Substitutions in a minibinder against a PqqD family protein

The target is a PqqD family protein from Dorea.

Target sequence: MKRSKSYVLRSLGDEWFLIPRGEKAEEIKGVLNLSETAAFIYNHIEETEDAEALENLLEREYHVTDEEKKGMRADIQEVLQFFYDYGMIEEMR

Starting binder sequence: GPTMTFEEMAEYLAKHGRTDSGKLFANRKLYPLPVDDPSDEDLLEVVRRMRRERGLPEFDTLEEAREYAARKAREAAAQ

Co-folded model of the target and the binder:
């Protein structure tokens, strides 16, 4: 999976933003605030192979409750699909 | 891939606003910022708006925002 060159992830304070560039900036004219965990996924997308690898990485970085673990992989897949559908990542696996 | 205006993305987020994963993966909100390649000062104004909406103290300067981020990172590492 590969991050699109049409966006850049930036932070300020404790907030994360996905910021469109170039032609996308003309189309969107805004910045997308991401949750901390969605930003984490975006930051690690090129160094992980799939949703299972991302799940393992999240569990090491965050305290994930047993209830949160239910459906976690499906939730990661949904976030990846959202990023793909809207051109924020390329080469979905 | 999809072409999307601010209004189209905002409409999508309003209908689908969060993943069913709950709090871990919720997308938050699209904020208007009609500036290509925004500066940190441009982002500071967005962050100030976000904190007002949430009833939180606003950062007056970039330095305050950066110090806050550094403190949060230190606290997270200490857990």
């Amino acid at each position: 999976m590969k991050r699109s060159k049409s966006y850049v992830l930036r932070s300020l304070g404790d907030e994360w933003f996905l910021i469109p560039r170039g032609e996308k900036a003309e189309e969107i004219k805004g910045v997308l605030n991401l949750s901390e965990t969605a930003a984490f996924i975006y930051n690690h997308i090129e160094e992980t192979e799939d949703a299972e690898a991302l799940e393992n990485l999240l569990e090491r970085e965050y305290h994930v409750t047993d209830e949160e673990k239910k459906g976690m992989r499906a939730d990661i897949q949904e976030v990846l699909q959202f990023f793909y559908d809207y051109g924020m990542i390329e080469e979905m696996r | 891939g999809p072409t999307m205006t601010f209004e189209e993305m905002a409409e999508y987020l309003a209908k689908h606003g969060r993943t069913d994963s709950g709090k871990l993966f919720a997308n938050r909100k699209l904020y208007p910022l009609p500036v290509d390649d925004p500066s940190d000062e441009d982002l500071l104004e967005v962050v100030r708006r976000m904190r007002r909406e949430r009833g939180l103290p606003e950062f007056d300067t970039l330095e305050e925002a950066r110090e806050y981020a550094a403190r949060k990172a230190r606290e997270a590492a200490a857990q």

All structures and all effects on binding described here are computed rather than measured.

The first candidate is Tyr12Phe + Leu33Trp + Pro38Lys + Ala65Phe, which the calculations indicate strongly disfavors complex formation, so the starting design stays. In the binder's loops, Trp33 keeps the backbone hydrogen bond to target Lys29 but loses target Val31, which Lys38 now reaches. Phe12 retains the tyrosine's aromatic partners, and Phe65 touches target Gly13 as well as Leu12. The losses, which include binder Leu44 parting from target Leu12, cannot be traced to any one substitution.

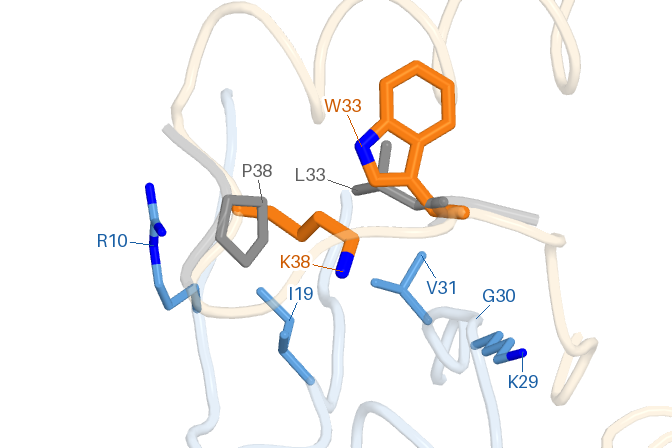
Pro38Lys and Leu33Trp near target Arg10, Ile19, Lys29 and Val31, with old side chains gray, new ones orange and target residues blue. Dashes in these pictures mark polar contacts in a single prediction; some don't hold up in repeat predictions, and the text doesn't count them.

Ala65Tyr, in the binder's fourth helix, is predicted to strengthen binding and is carried forward. Alanine touches only target Leu12. Tyrosine also covers Gly13 and hydrogen-bonds to Asp14 and to the backbone of Leu12 and Asp14, while binder Lys72 gains a salt bridge to Asp14. A ring tipped with a hydroxyl probably suits this mix of nonpolar surface and exposed polar groups.

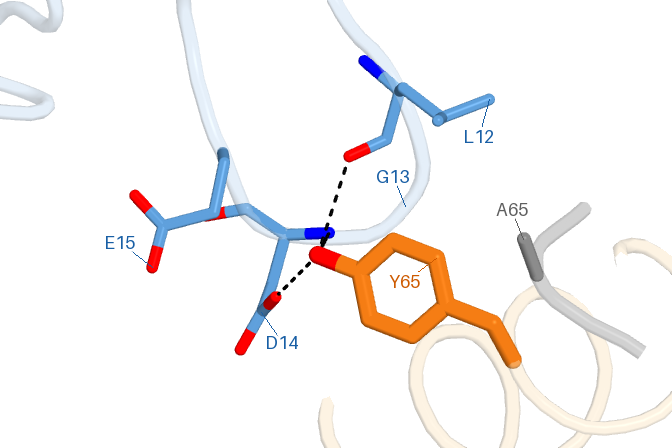
Ala65Tyr beside target Leu12, Gly13, Asp14 and Glu15.

Relative to the best design so far, His16Arg makes the modelled interaction neither stronger nor weaker, and it is not adopted. In the first helix, histidine only grazes target Glu78, whereas arginine lies against it and forms a salt bridge. Competition from water may leave such a pair little net benefit.

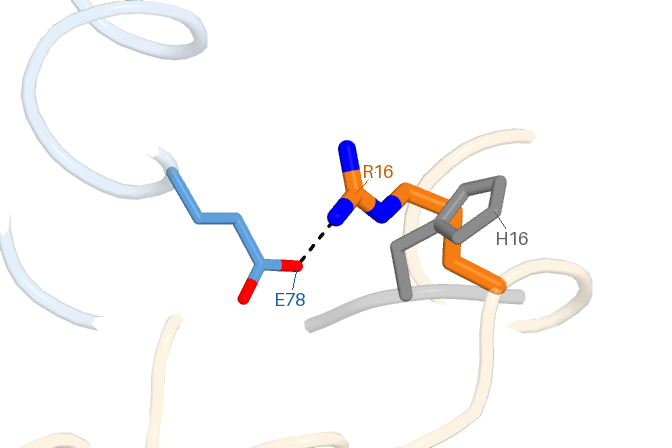
His16Arg beside target Glu78.

The calculations indicate that Tyr12Met + Leu24Ser + Pro38Phe + Val46Ile strongly disfavors the complex, and the candidate is dropped. In the second helix, serine gives up leucine's packing against target Thr37, Val64 and Glu68, despite a new backbone hydrogen bond to Ser35. Binder Met12 loses target Phe82, Phe38 adds target Val31, and Ile46 keeps valine's partners. Lost nonpolar contact at positions 12 and 24 is a plausible cause.

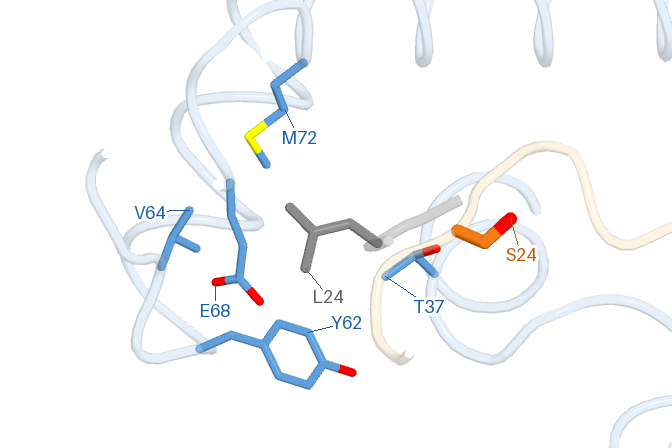
Leu24Ser among target Thr37, Val64, Glu68 and Met72.

Glu8Arg + His16Arg + Arg28Met + Asp36Ala in the binder is expected to strengthen binding, and the whole set is kept. At loop position 28, methionine retains arginine's contacts with target Leu34 and Phe82 and adds Ala38, a nonpolar setting that may prefer an uncharged chain. Binder Arg8, Arg16 and Ala36 only skim the target, while Thr3 gains hydrogen bonds to the backbone of target Glu27 and Ile28. No single substitution can be given the credit.

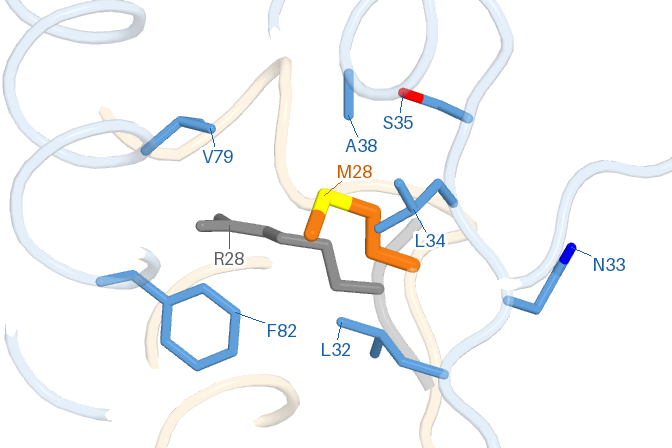
Arg28Met among target Leu32, Leu34, Ala38 and Phe82.

Against the best design so far, Tyr12Phe leaves the predicted interaction about as strong, and tyrosine stays. Either ring in the first helix rests against target Phe82, suggesting that the hydroxyl contributes little here.

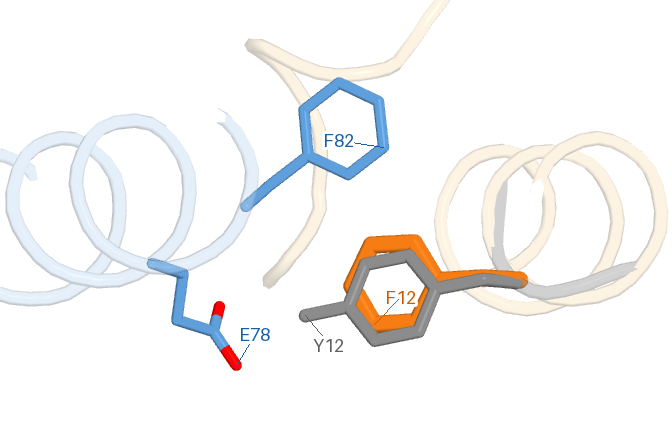
Tyr12Phe near target Glu78 and Phe82.

By calculation, Leu33Thr disfavors complex formation, so it is set aside. This loop residue keeps its backbone hydrogen bond to target Lys29 and its contact with Val31, and adds Gly30. However, binder Pro38 loses its backbone hydrogen bond to target Arg10. The smaller, more polar threonine may alter how the loop sits.

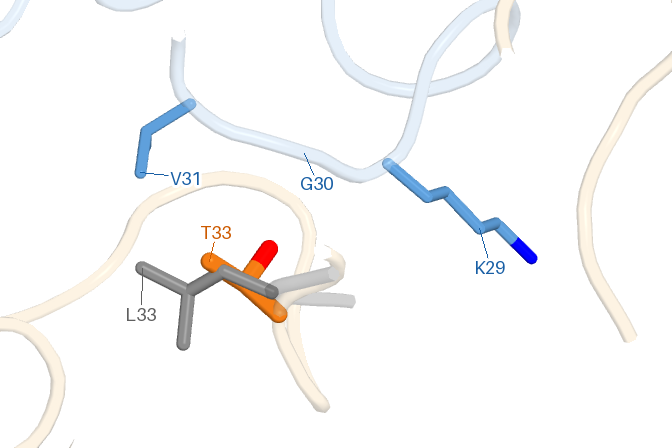
Leu33Thr beside target Lys29, Gly30 and Val31.

Arg16Lys + Tyr31Trp + Met50Phe + Tyr68Gln is predicted to weaken binding greatly and is discarded. In the binder's strand, Trp31 stays paired with target Val31 but loses tyrosine's contact with Asn33. In the third helix, Phe50 lacks methionine's contacts with target Phe17 and Asn33, and nearby binder Arg54 loses its salt bridge to target Glu15. Lys16 gains a salt bridge to target Glu78, while Gln68 has no lasting partner. The larger rings may fit poorly around target Asn33.

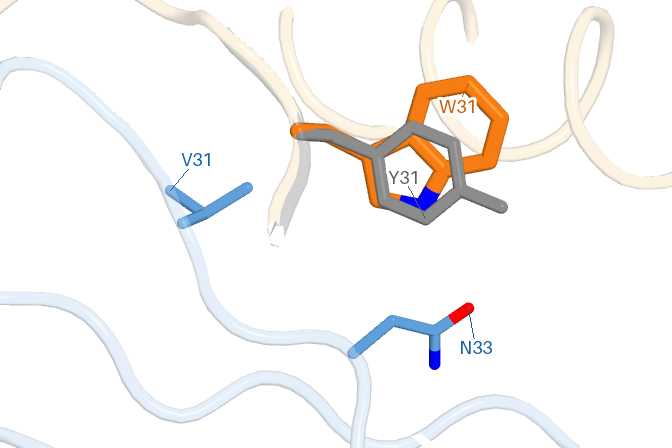
Tyr31Trp beside target Val31 and Asn33.

Compared with the best design so far, Tyr65Gln makes the computed interaction weaker, and tyrosine is retained. Glutamine still touches target Leu12 and Gly13 and bonds to the Leu12 backbone, but the hydrogen bonds to Asp14 disappear. Part of tyrosine's value therefore seems to lie in reaching Asp14.

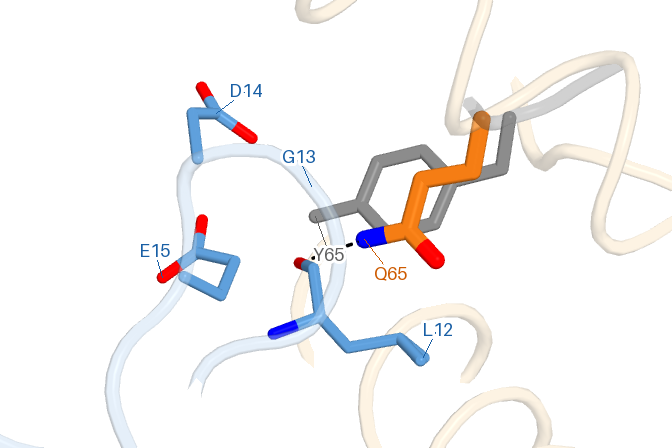
Tyr65Gln beside target Leu12, Gly13 and Asp14.

The calculations show Phe6Ile + Lys72Tyr disfavoring the complex, and neither is kept. In the fourth helix, Tyr72 forfeits the salt bridge to target Asp14 and finds no replacement. In the first helix, position 6 shifts from target Gly30 to Ile28, and binder Thr3 loses its hydrogen bonds to the target backbone. Either site could account for the decline.

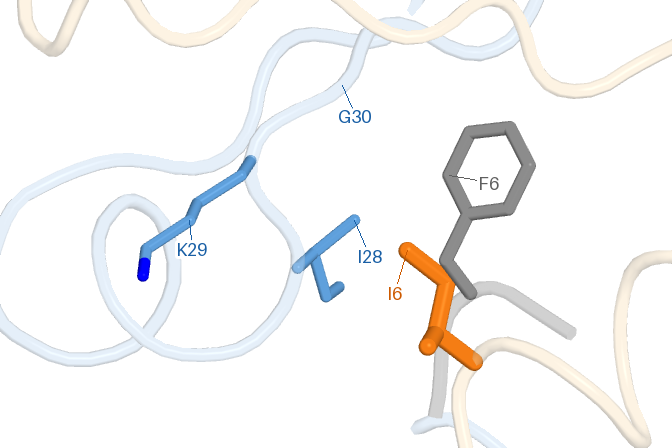
Phe6Ile near target Ile28, Lys29 and Gly30.

Phe6Met + Ser21Gly + Lys23Arg + Tyr68Leu in the binder weakens predicted binding and is not taken forward. Where lysine hardly meets the target, Arg23 in the second helix forms a salt bridge to target Glu68 and hydrogen bonds with Ser35 and His63. Met6 moves from target Gly30 to Ile28 and Lys29, binder Thr3 loses much of its hold on that stretch, and positions 21 and 68 shed faint contacts. Disturbance near Thr3 may outweigh the gains.

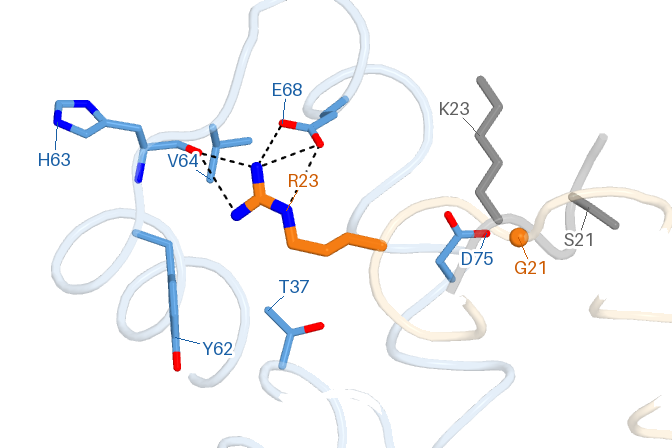
Lys23Arg and Ser21Gly near target Thr37, His63, Glu68 and Asp75, with the old binder laid onto the new pose.

Relative to the best design so far, Ser21Gly alone makes the modelled interaction neither stronger nor weaker, so serine remains. This loop serine brushes target Asp75 and Glu78, and glycine brushes only Asp75. The previous candidate's decline thus probably arises from its other substitutions.

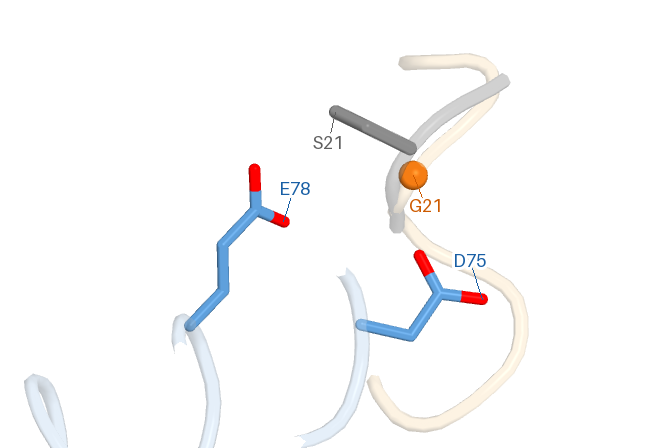
Ser21Gly near target Asp75 and Glu78.

According to the calculations, Thr3Ser + Phe6Tyr + Lys29Arg + Tyr65Gln disfavors complex formation, and it is dropped. Ser3 lacks threonine's hydrogen bonds to the backbone of target Glu27 and Ile28, and Gln65 again misses target Asp14. Binder Tyr6 and Arg29 preserve the earlier contacts. Since Tyr65Gln is unfavorable alone, the cost of the others is uncertain.

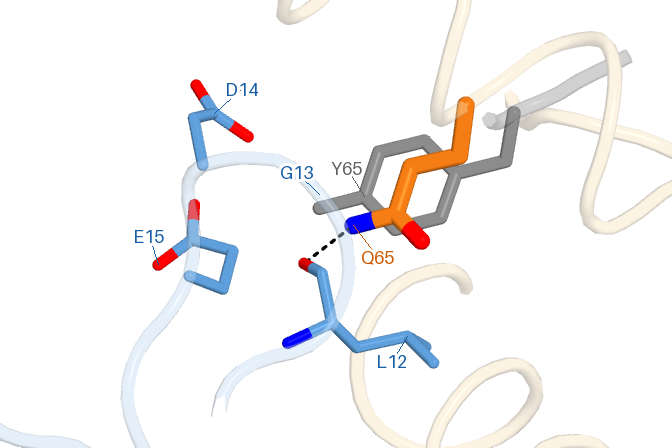
Tyr65Gln with target Leu12, Gly13, Asp14 and Glu15.

Leu13Ile + Gly22Ser is predicted to strengthen binding, and both are carried forward. Ile13 in the first helix meets target Phe82 as leucine does, and loop position 22 still only grazes target Asp75. Elsewhere, binder Met28 trades target Ala38 for Leu32, Pro34 reaches target Lys29, and Asp20 approaches the like charge of target Glu78. These mixed shifts do not clearly explain the gain.

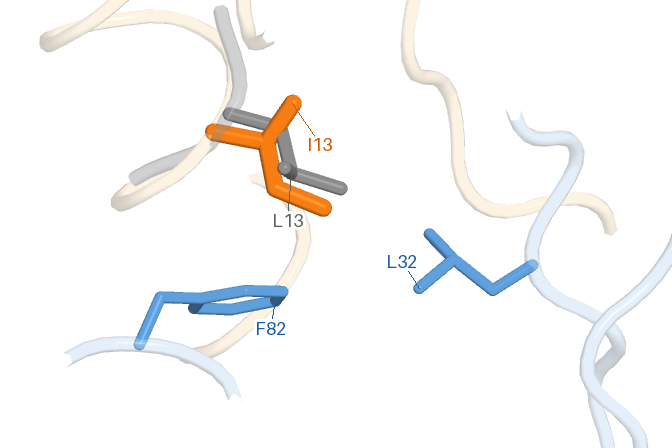
Leu13Ile near target Leu32 and Phe82.

Set against the best design so far, Ala36Asn leaves the computed interaction much the same, and alanine stays. Both loop residues make only glancing contact with target Ala25 and Glu26, so the added amide appears to have little to engage.

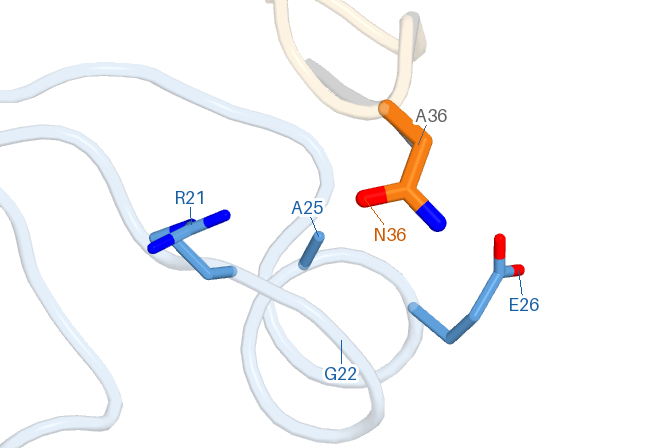
Ala36Asn near target Arg21, Gly22, Ala25 and Glu26.

The calculations indicate that Thr3Asp + Asp20Glu + Leu44Val + Ala69Met strongly disfavors the complex, and it is discarded. Asp3 loses all of threonine's contacts, perhaps repelled by target Glu27. Met69 keeps target Asp14 but loses Gly13, and binder Tyr65 loses its bond to the Asp14 backbone, which suggests crowding. Glu20 escapes the like charge of target Glu78 and Val44 settles against target Leu12, evidently without compensating.

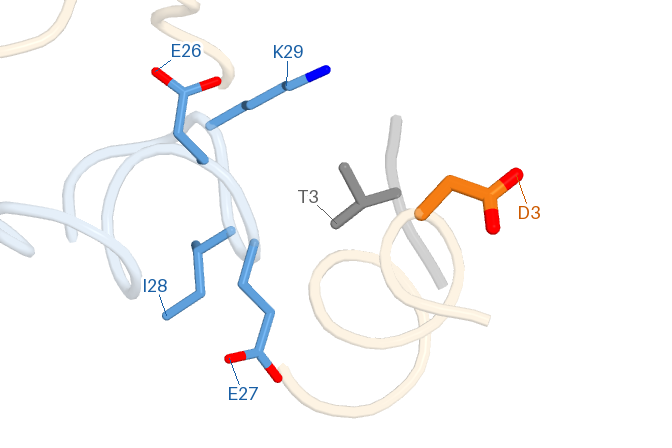
Thr3Asp beside target Glu26, Glu27, Ile28 and Lys29.

Ile13Val in the binder is expected to weaken binding, so isoleucine is kept. Valine still touches target Phe82 and adds Leu32, but binder Phe25 and Met28 both lose Phe82. The shorter side chain may rearrange this hydrophobic cluster, at a cost that new polar contacts from binder Lys23 and Leu24 do not repay.

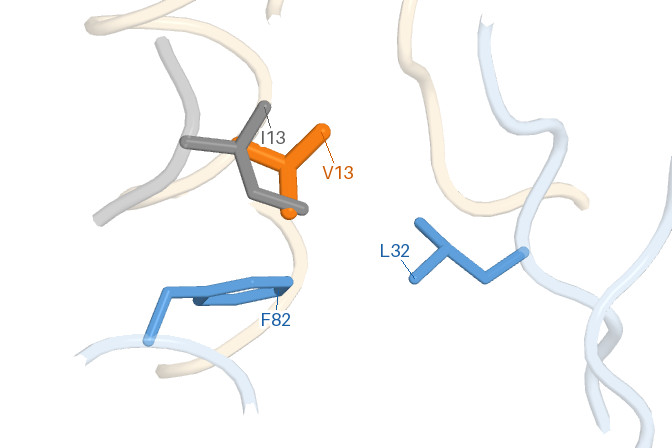
Ile13Val near target Leu32 and Phe82.

The best design overall carries Glu8Arg + Leu13Ile + His16Arg + Gly22Ser + Arg28Met + Asp36Ala + Ala65Tyr. It is predicted to bind far better than the starting design, with a confidently modelled interface.

Final binder sequence: GPTMTFERMAEYIAKRGRTDSSKLFANMKLYPLPVADPSDEDLLEVVRRMRRERGLPEFDTLEEYREYAARKAREAAAQ

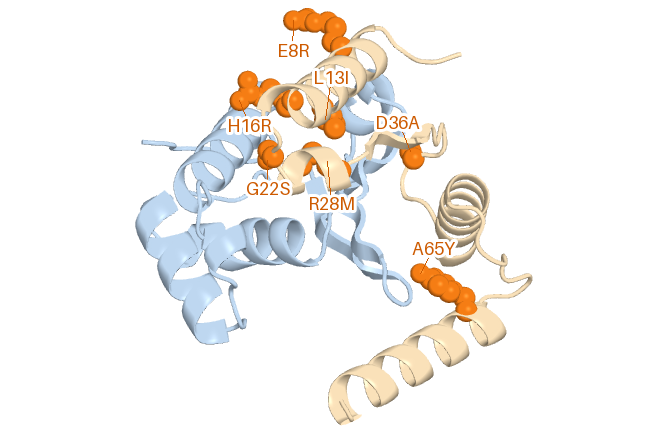
The final complex, with the target pale blue, the binder pale orange and side chains that differ from the start as orange spheres.

The predictions favor a binder whose residues 29, 31 and 33 pair backbone to backbone with target Asn33, Val31 and Lys29, supported by two largely hydrophobic patches. In one, an aromatic residue at binder position 12 joins Ile13, Phe25 and Met28 around target Phe82, with Leu24 against target Thr37 and Val79. In the other, binder Leu43, Val46, Val47 and Met50 cover target Phe17.

Among polar contacts, the clearest preference is for tyrosine at binder position 65, hydrogen-bonded to target Leu12 and Asp14. The favored design also holds Thr3 against the backbone of target Glu27 and Ile28, and pairs binder Asp40, Arg54 and Lys72 with target Arg10, Glu15 and Asp14, respectively.

The predictions tolerate the single substitutions tried at binder positions 12, 16, 21 and 36, but argue against valine at 13, threonine at 33 and glutamine at 65. Less certainly, because these were tried only in combination, they discourage replacing Thr3, Phe6 or Lys72, shrinking Leu24, and adding bulk at 31, 33, 38, 50 or 69. They favor preserving this network over adding an isolated salt bridge.